# Antibody mutations against a Halobacteriaceae protein adenylyltransferase

Target sequence: MGDAEAIRTELAALKSELEGEYPIRDLGVFGSYARDEQGPESDLDVLVTFDRPVSLFELVRLENEISDRLDRDVDLVTRESLKPRIRSAVDEDVVYV

Starting antibody Fv, with each chain numbered sequentially: VH: QVQLQESGPGLVAPSQSLSITCTVSGFSLSIFHVNWVRQPPGKGLEWLGMIRSNGKAAYNSALKSRLSISKDNSKSQVFLKMNSLHTDDTARYYCARPYRWYLDYWGQGTTLTVSS VL: DIVLTQSPASLSASVGETVTITCRASGNIGNKLAWYQQKQGKSPQLLVYYASNLADGVPSRFSGSGSGTQYSLKINSLQPEDFGSYYCQHYRYKGSTFGGGTKLEIK

Structure prediction before any mutation:
């Protein structure tokens, strides 16, 4: 099982756990980990959407929980925070879990 | 409303140990990490380490053998301890709160002088 | 460990000039770079995060740019309140590091 596939599997399990605590609708990987181009220093780019607005504290807590579980840099990005040009590229890349 | 306030001994002799406390308000230590940064007089910023929301610490590799960072979530306090002080450890010591690793809130800092 | 080299170490410029400060990383840091301003006797204040995003309340005359190992902070139409020291920072899950700083003096 490749490193990127293993991380996506772990993220899927984590999504199931976190759906009880956070109003997560979609969770996906984009960027280098979605393209299997990751190196040792690559961030794990995670796209999230929610069923209701979340607070800054909820977002920070969620990002930190994912980072701590996966033991790596995680960049948790909401769709609303993406610039329109970048959003199109993310849509082409993203692998939802 | 987010605030960080450092407090420490001010003056310490060489070879002794330092303990500085960062007291925080307006946010929870169970959610946010806290970083320590120092600045010797007339010089630049040096990252010392951090305590993560989950209680794990990370340290500047050059100082790791002398540093210990811990916290008490219920008291909203973070502790920086440093052993075997040298005069080179004279600096202003800051605690700071990151958002996604960059430091958006800083304390005012507390000065430590290491002198015999 | 990533090392950040800032240049110049000091800089003098007149009000109204445009200045550029650079930060070179020893390896690719993927735009995980922030810029801070520190005025004499004060704590540092965040100016830029993710290489190019202005922090809230920062005047639009400041801009960050760069990618990979080369990053810059540009100040257009320099104002008297802009003098002080500037630091770049690389941040990541395992820790962070600062550049050596640039002291900006207004002529």
């Amino acid at each position: 099982m490749g490193d990127a596939e293993a991380i996506r599997t772990e993220l899927a399990a984590l999504k199931s756990e976190l759906e009880g605590e956070y109003p997560i609708r979609d969770l996906g990987v984009f960027g280098s980990y979605a393209r299997d181009e990751q190196g040792p220093e690559s961030d794990l780019d995670v796209l999230v959407t929610f069923d209701r607005p979340v607070s800054l504290f909820e977002l920070v807590r969620l990002e930190n929980e994912i980072s701590d579980r996966l033991d790596r840099d995680v960049d948790l990005v909401t769709r609303e925070s993406l610039k329109p040009r970048i959003r199109s590229a993310v849509d082409e890349d993203v692998v939802y879990v | 409303q987010v605030q960080l306030q450092e407090s420490g001994p001010g003056l310490v002799a060489p070879s002794q140990s330092l303990s500085i406390t960062c007291t925080v308000s307006g946010f929870s230590l169970s959610i946010f990490h806290v970083n320590w940064v120092r600045q010797p007089p007339g010089k630049g910023l040096e990252w010392l380490g951090m305590i993560r929301s989950n209680g794990k610490a990370a340290y500047n590799s050059a100082l790791k053998s002398r540093l210990s960072i811990s916290k008490d979530n219920s008291k909203s306090q973070v502790f920086l301890k440093m052993n075997s002080l040298h005069t080179d450890d004279t600096a202003r010591y800051y605690c700071a709160r990151p958002y996604r690793w960059y430091l958006d809130y800083w304390g005012q800092g507390t000065t430590l002088t290491v002198s015999s | 460990d990533i090392v950040l080299t800032q240049s110049p170490a000091s800089l003098s410029a007149s009000v109204g000039e445009t200045v550029t400060i650079t930060c070179r990383a020893s390896g690719n840091i993927g735009n995980k770079l922030a810029w801070y301003q520190q005025k004499q006797g004060k704590s540092p204040q965040l100016l830029v995060y993710y290489a190019s995003n202005l922090a809230d309340g920062v005047p639009s005359r400041f801009s960050g740019s760069g990618s990979g190992t080369q990053y810059s902070l540009k100040i257009n139409s320099l104002q008297p309140e802009d003098f002080g020291s500037y630091y770049c920072q690389h941040y990541r899950y395992k820790g962070s590091t600062f550049g050596g700083g640039t002291k900006l003096e207004i002529k």

All structures and binding effects here are computed predictions, not experimental measurements.

## Design 1

Problem: Light Lys32 in CDR-L1 forms salt bridges with target Asp43 and Asp73. What does K32R do to the starting sequence, our first working design?

Solution: Predicted affinity is essentially unchanged. Arginine pairs with and packs against Asp43 but loses Asp73. Either positive side chain seems to suit these acidic loops. The working design keeps lysine.

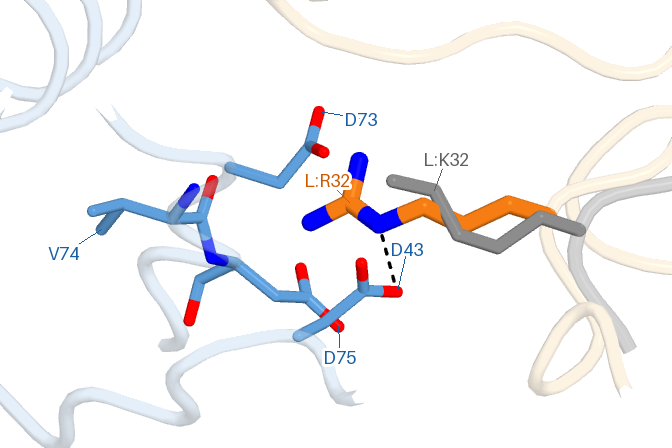
Light K32R (old side chain gray, new orange) with target Asp43, Asp73, Val74 and Asp75 (blue). Throughout, dashed lines are the polar contacts of just the one model drawn; the discussion ignores those that don't recur across predictions.

## Design 2

Problem: Light Arg92 in CDR-L3 makes a salt bridge with target Glu41. How does R92H fare?

Solution: Computed binding goes down, and the complex cannot be placed reliably. Histidine, shorter and mostly neutral, probably cannot sustain that ion pair. Arginine stays.

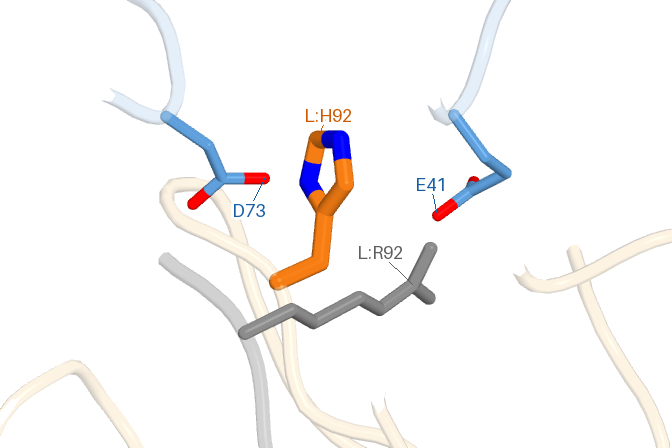
Light R92H with target Glu41 and Asp73.

## Design 3

Problem: Light Lys32 pairs with target Asp43 and Asp73, while light Tyr50 in CDR-L2 has no consistent contact. What follows from K32D plus Y50R?

Solution: The pair is expected to reduce affinity and is dropped. No dependable binding geometry emerges. Repulsion between the new aspartate and the target's aspartates is plausible, though the mutations are not separated.

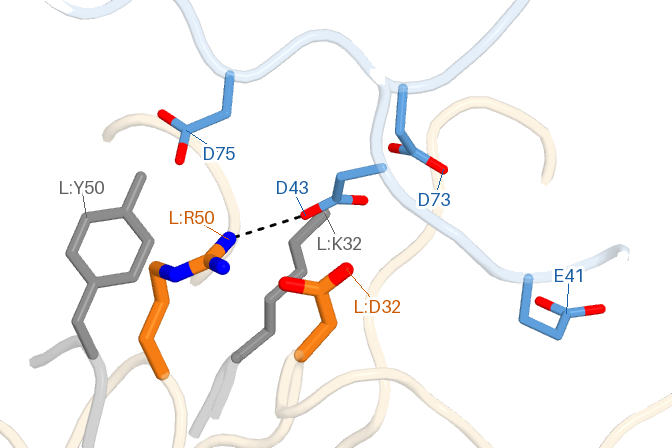
Light K32D and Y50R with target Glu41, Asp43, Asp73 and Asp75.

## Design 4

Problem: Light Tyr93 in CDR-L3 lies against target Ser67, Asp71, Arg72 and Asp73, hydrogen-bonding to Asp68 and, through its backbone, to Asp73. What happens with Y93F plus Y50E at the non-contacting light Tyr50?

Solution: Predicted affinity decreases, and the binding mode becomes uncertain. Losing the hydroxyl or adding negative charge near an acidic surface could each be responsible. Neither mutation is kept.

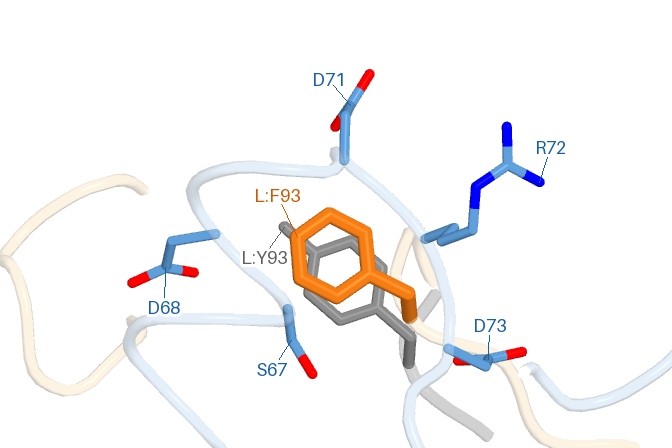
Light Y93F with target Ser67, Asp68, Asp71, Arg72 and Asp73.

## Design 5

Problem: Light Tyr93 spans target Asp68 and the Asp71–Asp73 loop. What is the effect of Y93W alone?

Solution: The modelled interface deteriorates, with no trustworthy arrangement to inspect. The indole may be too bulky for the space between helix and loop. Tyrosine remains.

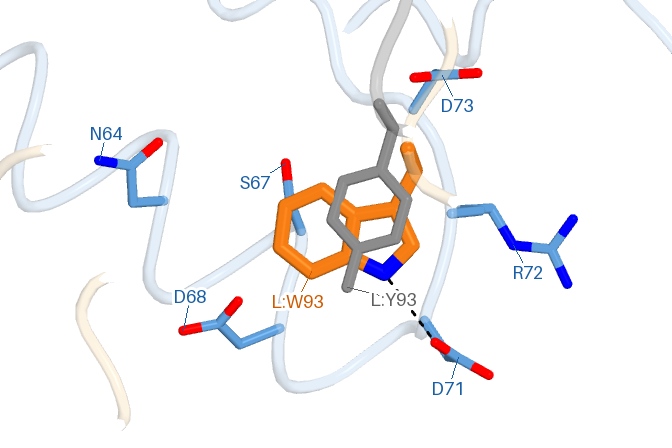
Light Y93W with target Asn64, Ser67, Asp68 and the Asp71–Asp73 loop.

## Design 6

Problem: Heavy His33 in CDR-H1 rests against Asn64 on a target helix. What does H33Y change?

Solution: Computed binding goes up sharply, making this the working design. Tyrosine still touches Asn64 and also packs against and hydrogen-bonds to Asp68, one turn along. Its longer reach and donor hydroxyl likely explain the gain.

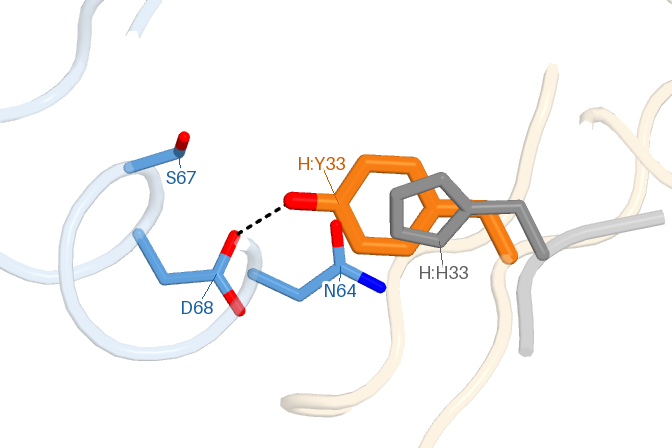
Heavy H33Y with target Asn64, Ser67 and Asp68.

## Design 7

Problem: Heavy Tyr33 contacts target Asn64 and Asp68, and light Tyr93 contacts Ser67, Asp68 and the Asp71–Asp73 loop. How do heavy Y33K and light Y93W perform together?

Solution: Predicted affinity decreases greatly, and the pair is discarded. The complex has no reliable geometry. Both hydroxyls that bonded to Asp68 are gone, but Y93W was already unfavorable alone, so lysine's share is unknown.

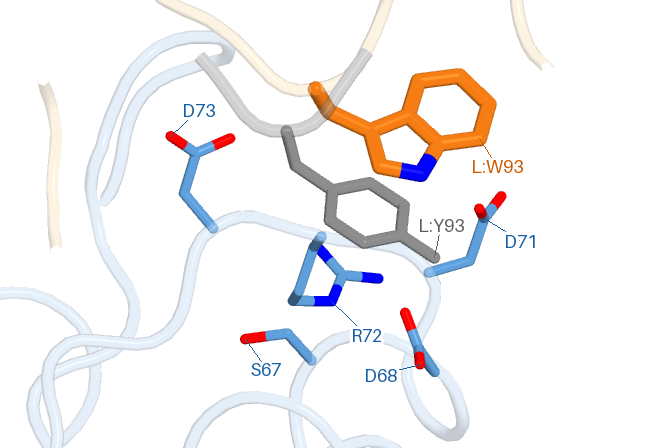
Light Y93W, laid onto the earlier design's pose, with target Ser67, Asp68 and the Asp71–Asp73 loop.

## Design 8

Problem: Light Tyr91 has no regular target contact, whereas light Tyr93 hydrogen-bonds to target Asp68 and covers the neighboring loop. What do Y91F and Y93F do?

Solution: The modelled interface deteriorates, so both tyrosines stay. Phe91 makes no steady contact either. Phe93 preserves the packing and the backbone bond to Asp73 but loses the Asp68 bond. That uncompensated loss may matter, although an indirect effect of Y91F is possible.

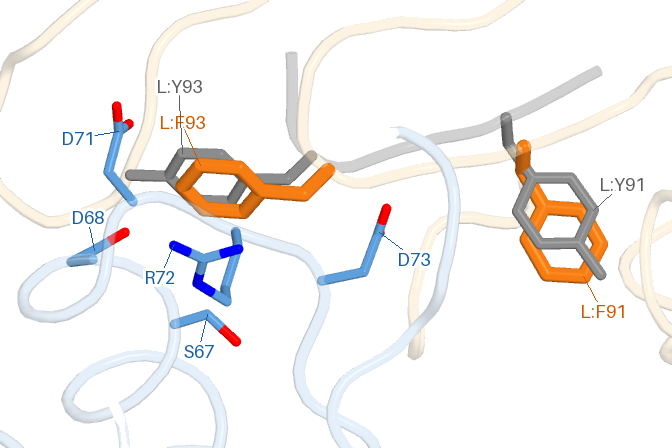
Light Y93F and Y91F with target Ser67, Asp68 and the Asp71–Asp73 loop.

## Design 9

Problem: In CDR-H3, heavy Tyr99 leans on target Leu56 and Val60, and heavy Trp101 on Asp75. What comes of Y99L with W101K?

Solution: This combination is expected to enhance affinity and becomes the working design. Leu99 touches Val60, Lys101 only grazes Glu63, Asn64, Ser67, Asp73 and Val74, and heavy Arg100 loses its salt bridge to Asp75. These contacts do not explain the gain, though added positive charge may suit the acidic surroundings.

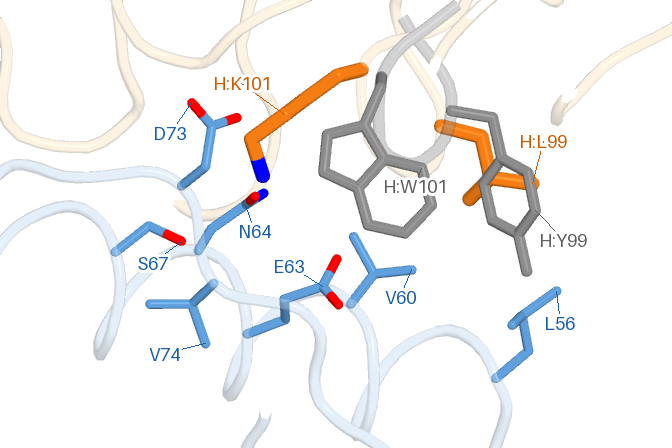
Heavy W101K and Y99L with target Leu56, Val60, Glu63, Asn64, Ser67, Asp73 and Val74.

## Design 10

Problem: Heavy Asn54 in CDR-H2 sits against target Asp68, and light Lys32 pairs with Asp43. What results from heavy N54L plus light K32H?

Solution: Computed binding goes down steeply, and neither mutation is retained. Leu54 touches Asp68 and bonds to it through its backbone, while His32 hydrogen-bonds to Asp75. Heavy Arg52 and Lys56 gain contacts with the Asp71–Asp73 loop, but light Arg92 loses Glu41 and light Tyr93 loses Ser67 and its Asp68 bond. Weakened light-chain anchoring may outweigh the gains.

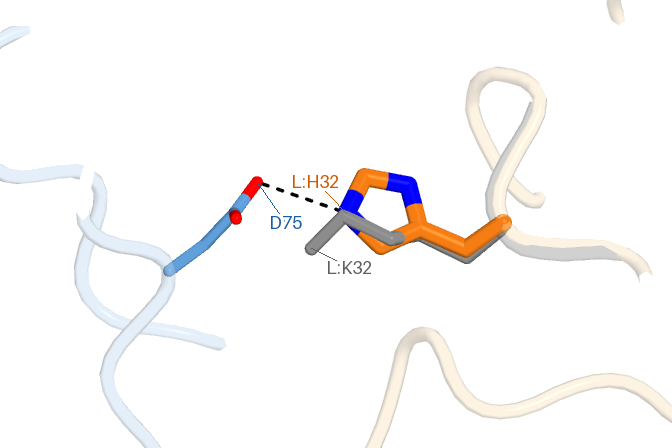
Light K32H with target Asp75, the old binder laid onto the new pose.

## Design 11

Problem: Heavy Arg52 in CDR-H2 now only brushes target Asp68. How does R52N compare?

Solution: Predicted affinity holds steady, and arginine stays. Asn52 packs against and hydrogen-bonds to Asp68 as heavy Asn54 loses that contact. Heavy Arg100 and Lys101 gain salt bridges to Asp75 and Asp73, respectively. The rearrangements apparently balance out.

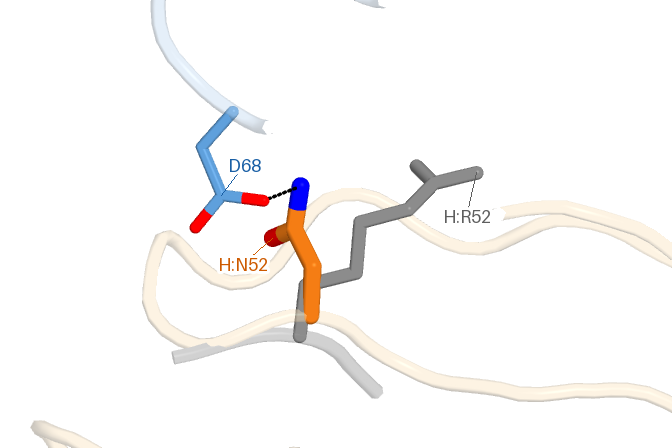
Heavy R52N with target Asp68.

## Design 12

Problem: Heavy Arg52 skims target Asp68, while light Tyr93 reaches across Ser67, Asp68 and the Asp71–Asp73 loop. What do heavy R52Y and light Y93S produce?

Solution: The modelled interface deteriorates severely, so the working design stands. Tyr52 finds no steady partner and Ser93 touches only Asp73. New heavy-chain contacts with Leu56, Asp71 and Asp75 do not compensate. Serine may leave the loop too exposed, though R52Y could contribute.

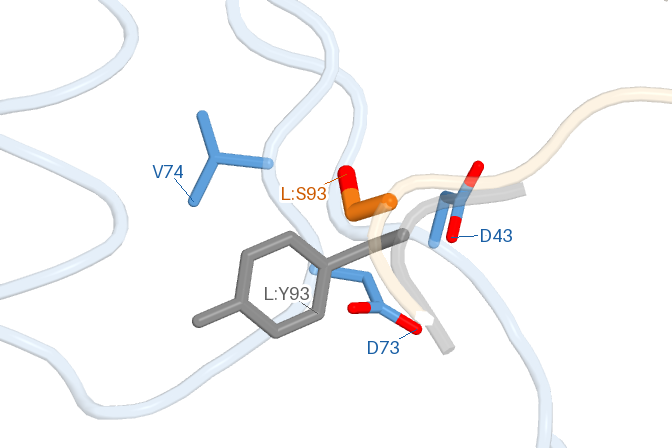
Light Y93S with target Asp43, Asp73 and Val74, the old binder laid onto the new pose.

## Design 13

Problem: Light Tyr93 covers target Ser67, Asp68 and the Asp71–Asp73 loop, and light Lys94 forms a salt bridge with Asp71. What about Y93L with K94F?

Solution: Predicted affinity increases, giving a new working design. Leu93 keeps only the packing and backbone bond with Asp73, while Phe94 lies against Arg72 and Asp73. Heavy Arg52 takes over Asp71, Leu99 reaches Leu56, and Arg100 regains Asp75. Sharing the loop between leucine and phenylalanine may allow a better overall fit, but neither can be credited alone.

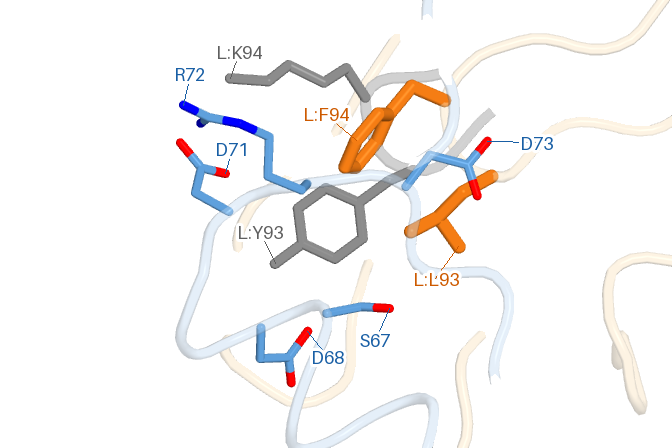
Light Y93L and K94F with target Ser67, Asp68 and the Asp71–Asp73 loop.

## Design 14

Problem: Light Arg92 still pairs with target Glu41. What is the effect of R92G?

Solution: The mutation is expected to reduce affinity and is set aside. Glycine makes only glancing contact with Asp73. As with histidine, the missing salt bridge is the likely cost.

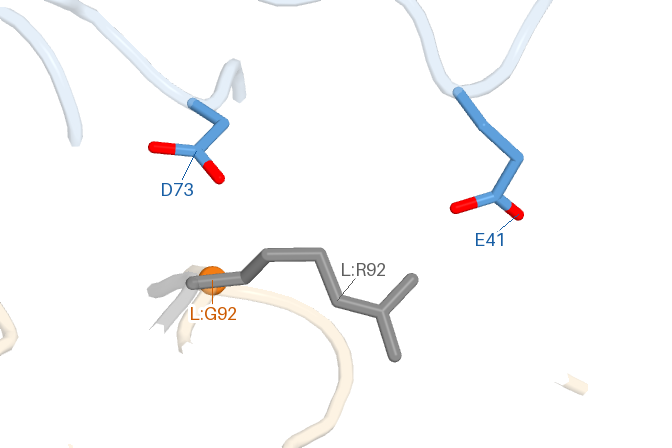
Light R92G with target Glu41 and Asp73.

## Design 15

Problem: Heavy Ile31 in CDR-H1 touches target Arg61 and bonds through its backbone to Asn64, while light Arg92 holds Glu41. How do heavy I31L and light R92N fare?

Solution: Computed binding goes down substantially, and both are dropped. Leu31 preserves isoleucine's contacts, but Asn92 scarcely reaches Glu41 or Asp73. Among other shifts, light Lys32 trades Asp75 for Asp73 and heavy Arg100 loses packing against Glu63. The lost charge at light 92 is the likelier cause, though I31L is not tested alone.

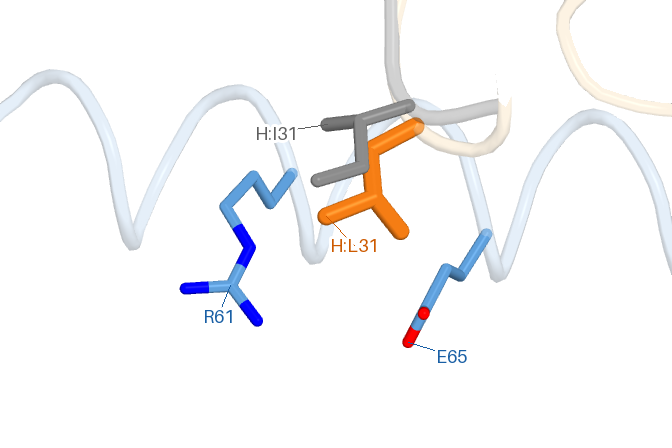
Heavy I31L with target Arg61 and Glu65.

## Design 16

Problem: Heavy Arg52 pairs with target Asp71, and light Phe94 rests on Arg72 and Asp73. What follows from heavy R52K plus light F94I?

Solution: Predicted affinity decreases, leaving the working design as it is. Lys52 keeps the salt bridge, whereas Ile94 has no lasting contact. This suggests, without isolating it, that the ring's reach matters.

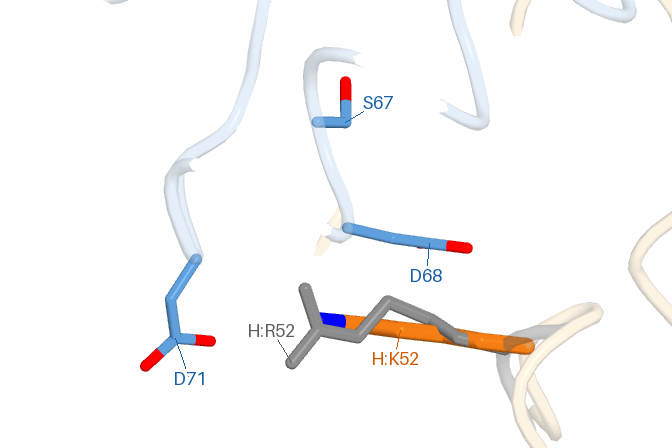
Heavy R52K with target Ser67, Asp68 and Asp71.

## Design 17

Problem: Heavy Arg100 packs along target Leu59, Val60 and Glu63, forms salt bridges with Glu63 and Asp75, and hydrogen-bonds to the Leu76 backbone. What does R100K do?

Solution: Computed binding stays level. Lysine reproduces everything except the Leu59 contact, so a long, positive side chain appears sufficient between this helix and strand. Arginine is retained.

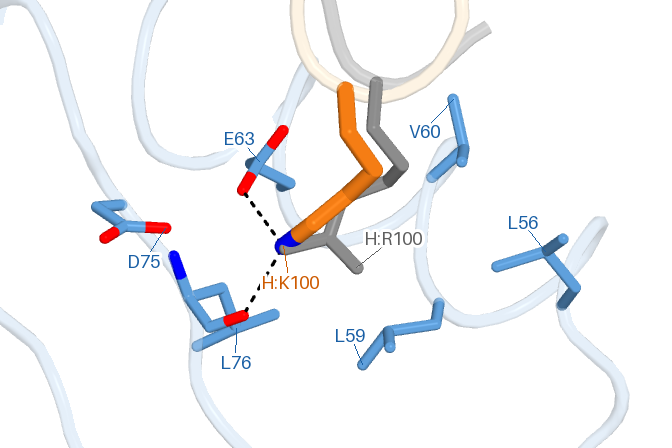
Heavy R100K with target Leu56, Leu59, Val60, Glu63, Asp75 and Leu76.

## Design 18

Problem: Light Arg92 pairs with target Glu41, and light Phe94 covers Arg72 and Asp73. What happens with R92Y and F94Y?

Solution: The modelled interface deteriorates markedly, and the pair is not kept. Tyr92 only grazes Asp73, while Tyr94 shifts to pack against and hydrogen-bond to Asp71. Heavy Tyr33 loses its bond to the Asn64 backbone, and heavy Leu99 leaves Val60. Losing Glu41 probably hurts again, and the shifted ring may add to the cost.

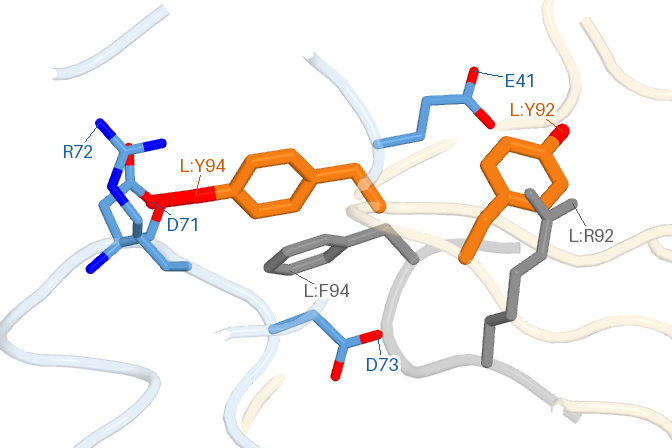
Light F94Y and R92Y with target Glu41, Asp71, Arg72 and Asp73.

## The resulting antibody

Design 13 is the best overall, carrying heavy H33Y, Y99L and W101K with light Y93L and K94F. Its predicted affinity is far above the starting design's, and its interface is modelled with confidence.

Final sequence: VH: QVQLQESGPGLVAPSQSLSITCTVSGFSLSIFYVNWVRQPPGKGLEWLGMIRSNGKAAYNSALKSRLSISKDNSKSQVFLKMNSLHTDDTARYYCARPLRKYLDYWGQGTTLTVSS VL: DIVLTQSPASLSASVGETVTITCRASGNIGNKLAWYQQKQGKSPQLLVYYASNLADGVPSRFSGSGSGTQYSLKINSLQPEDFGSYYCQHYRLFGSTFGGGTKLEIK

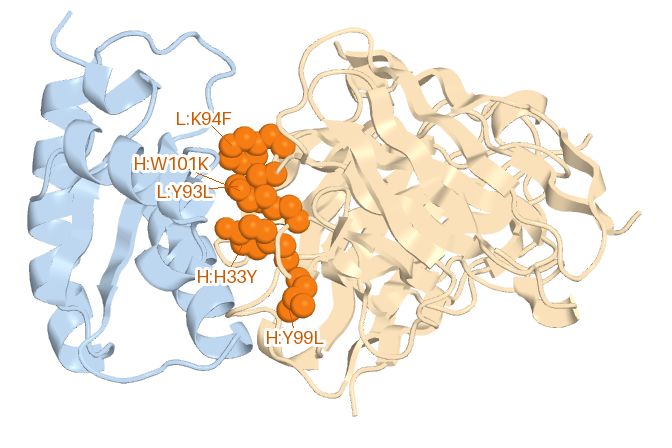
The final complex, with the target pale blue, the binder pale orange and side chains that differ from the start as orange spheres.

## What this target wants

The predictions favor positive side chains facing the target's many acids. Light Arg92 pairs with Glu41, and every design replacing it loses predicted affinity. Light 32, near Asp43, and heavy 100, between Glu63 and Asp75, accept lysine or arginine. Heavy Lys101 meets Asp73, while heavy Arg52 and Lys56 meet Asp71.

Along the target's helical face, the models favor tyrosine at heavy 33 for Asn64 and Asp68, the clearest single gain. Heavy Ile31, Phe32 and Leu99 provide nonpolar packing against Leu56, Phe57, Val60 and Arg61. At the Arg72–Asp73 loop, light Leu93 and Phe94 are favored as a pair.

The predictions argue against neutral residues at light 92 and tryptophan at light 93. On weaker evidence from paired mutations, they also disfavor removing the positive charge at light 32, serine or phenylalanine at light 93, and isoleucine or tyrosine at light 94.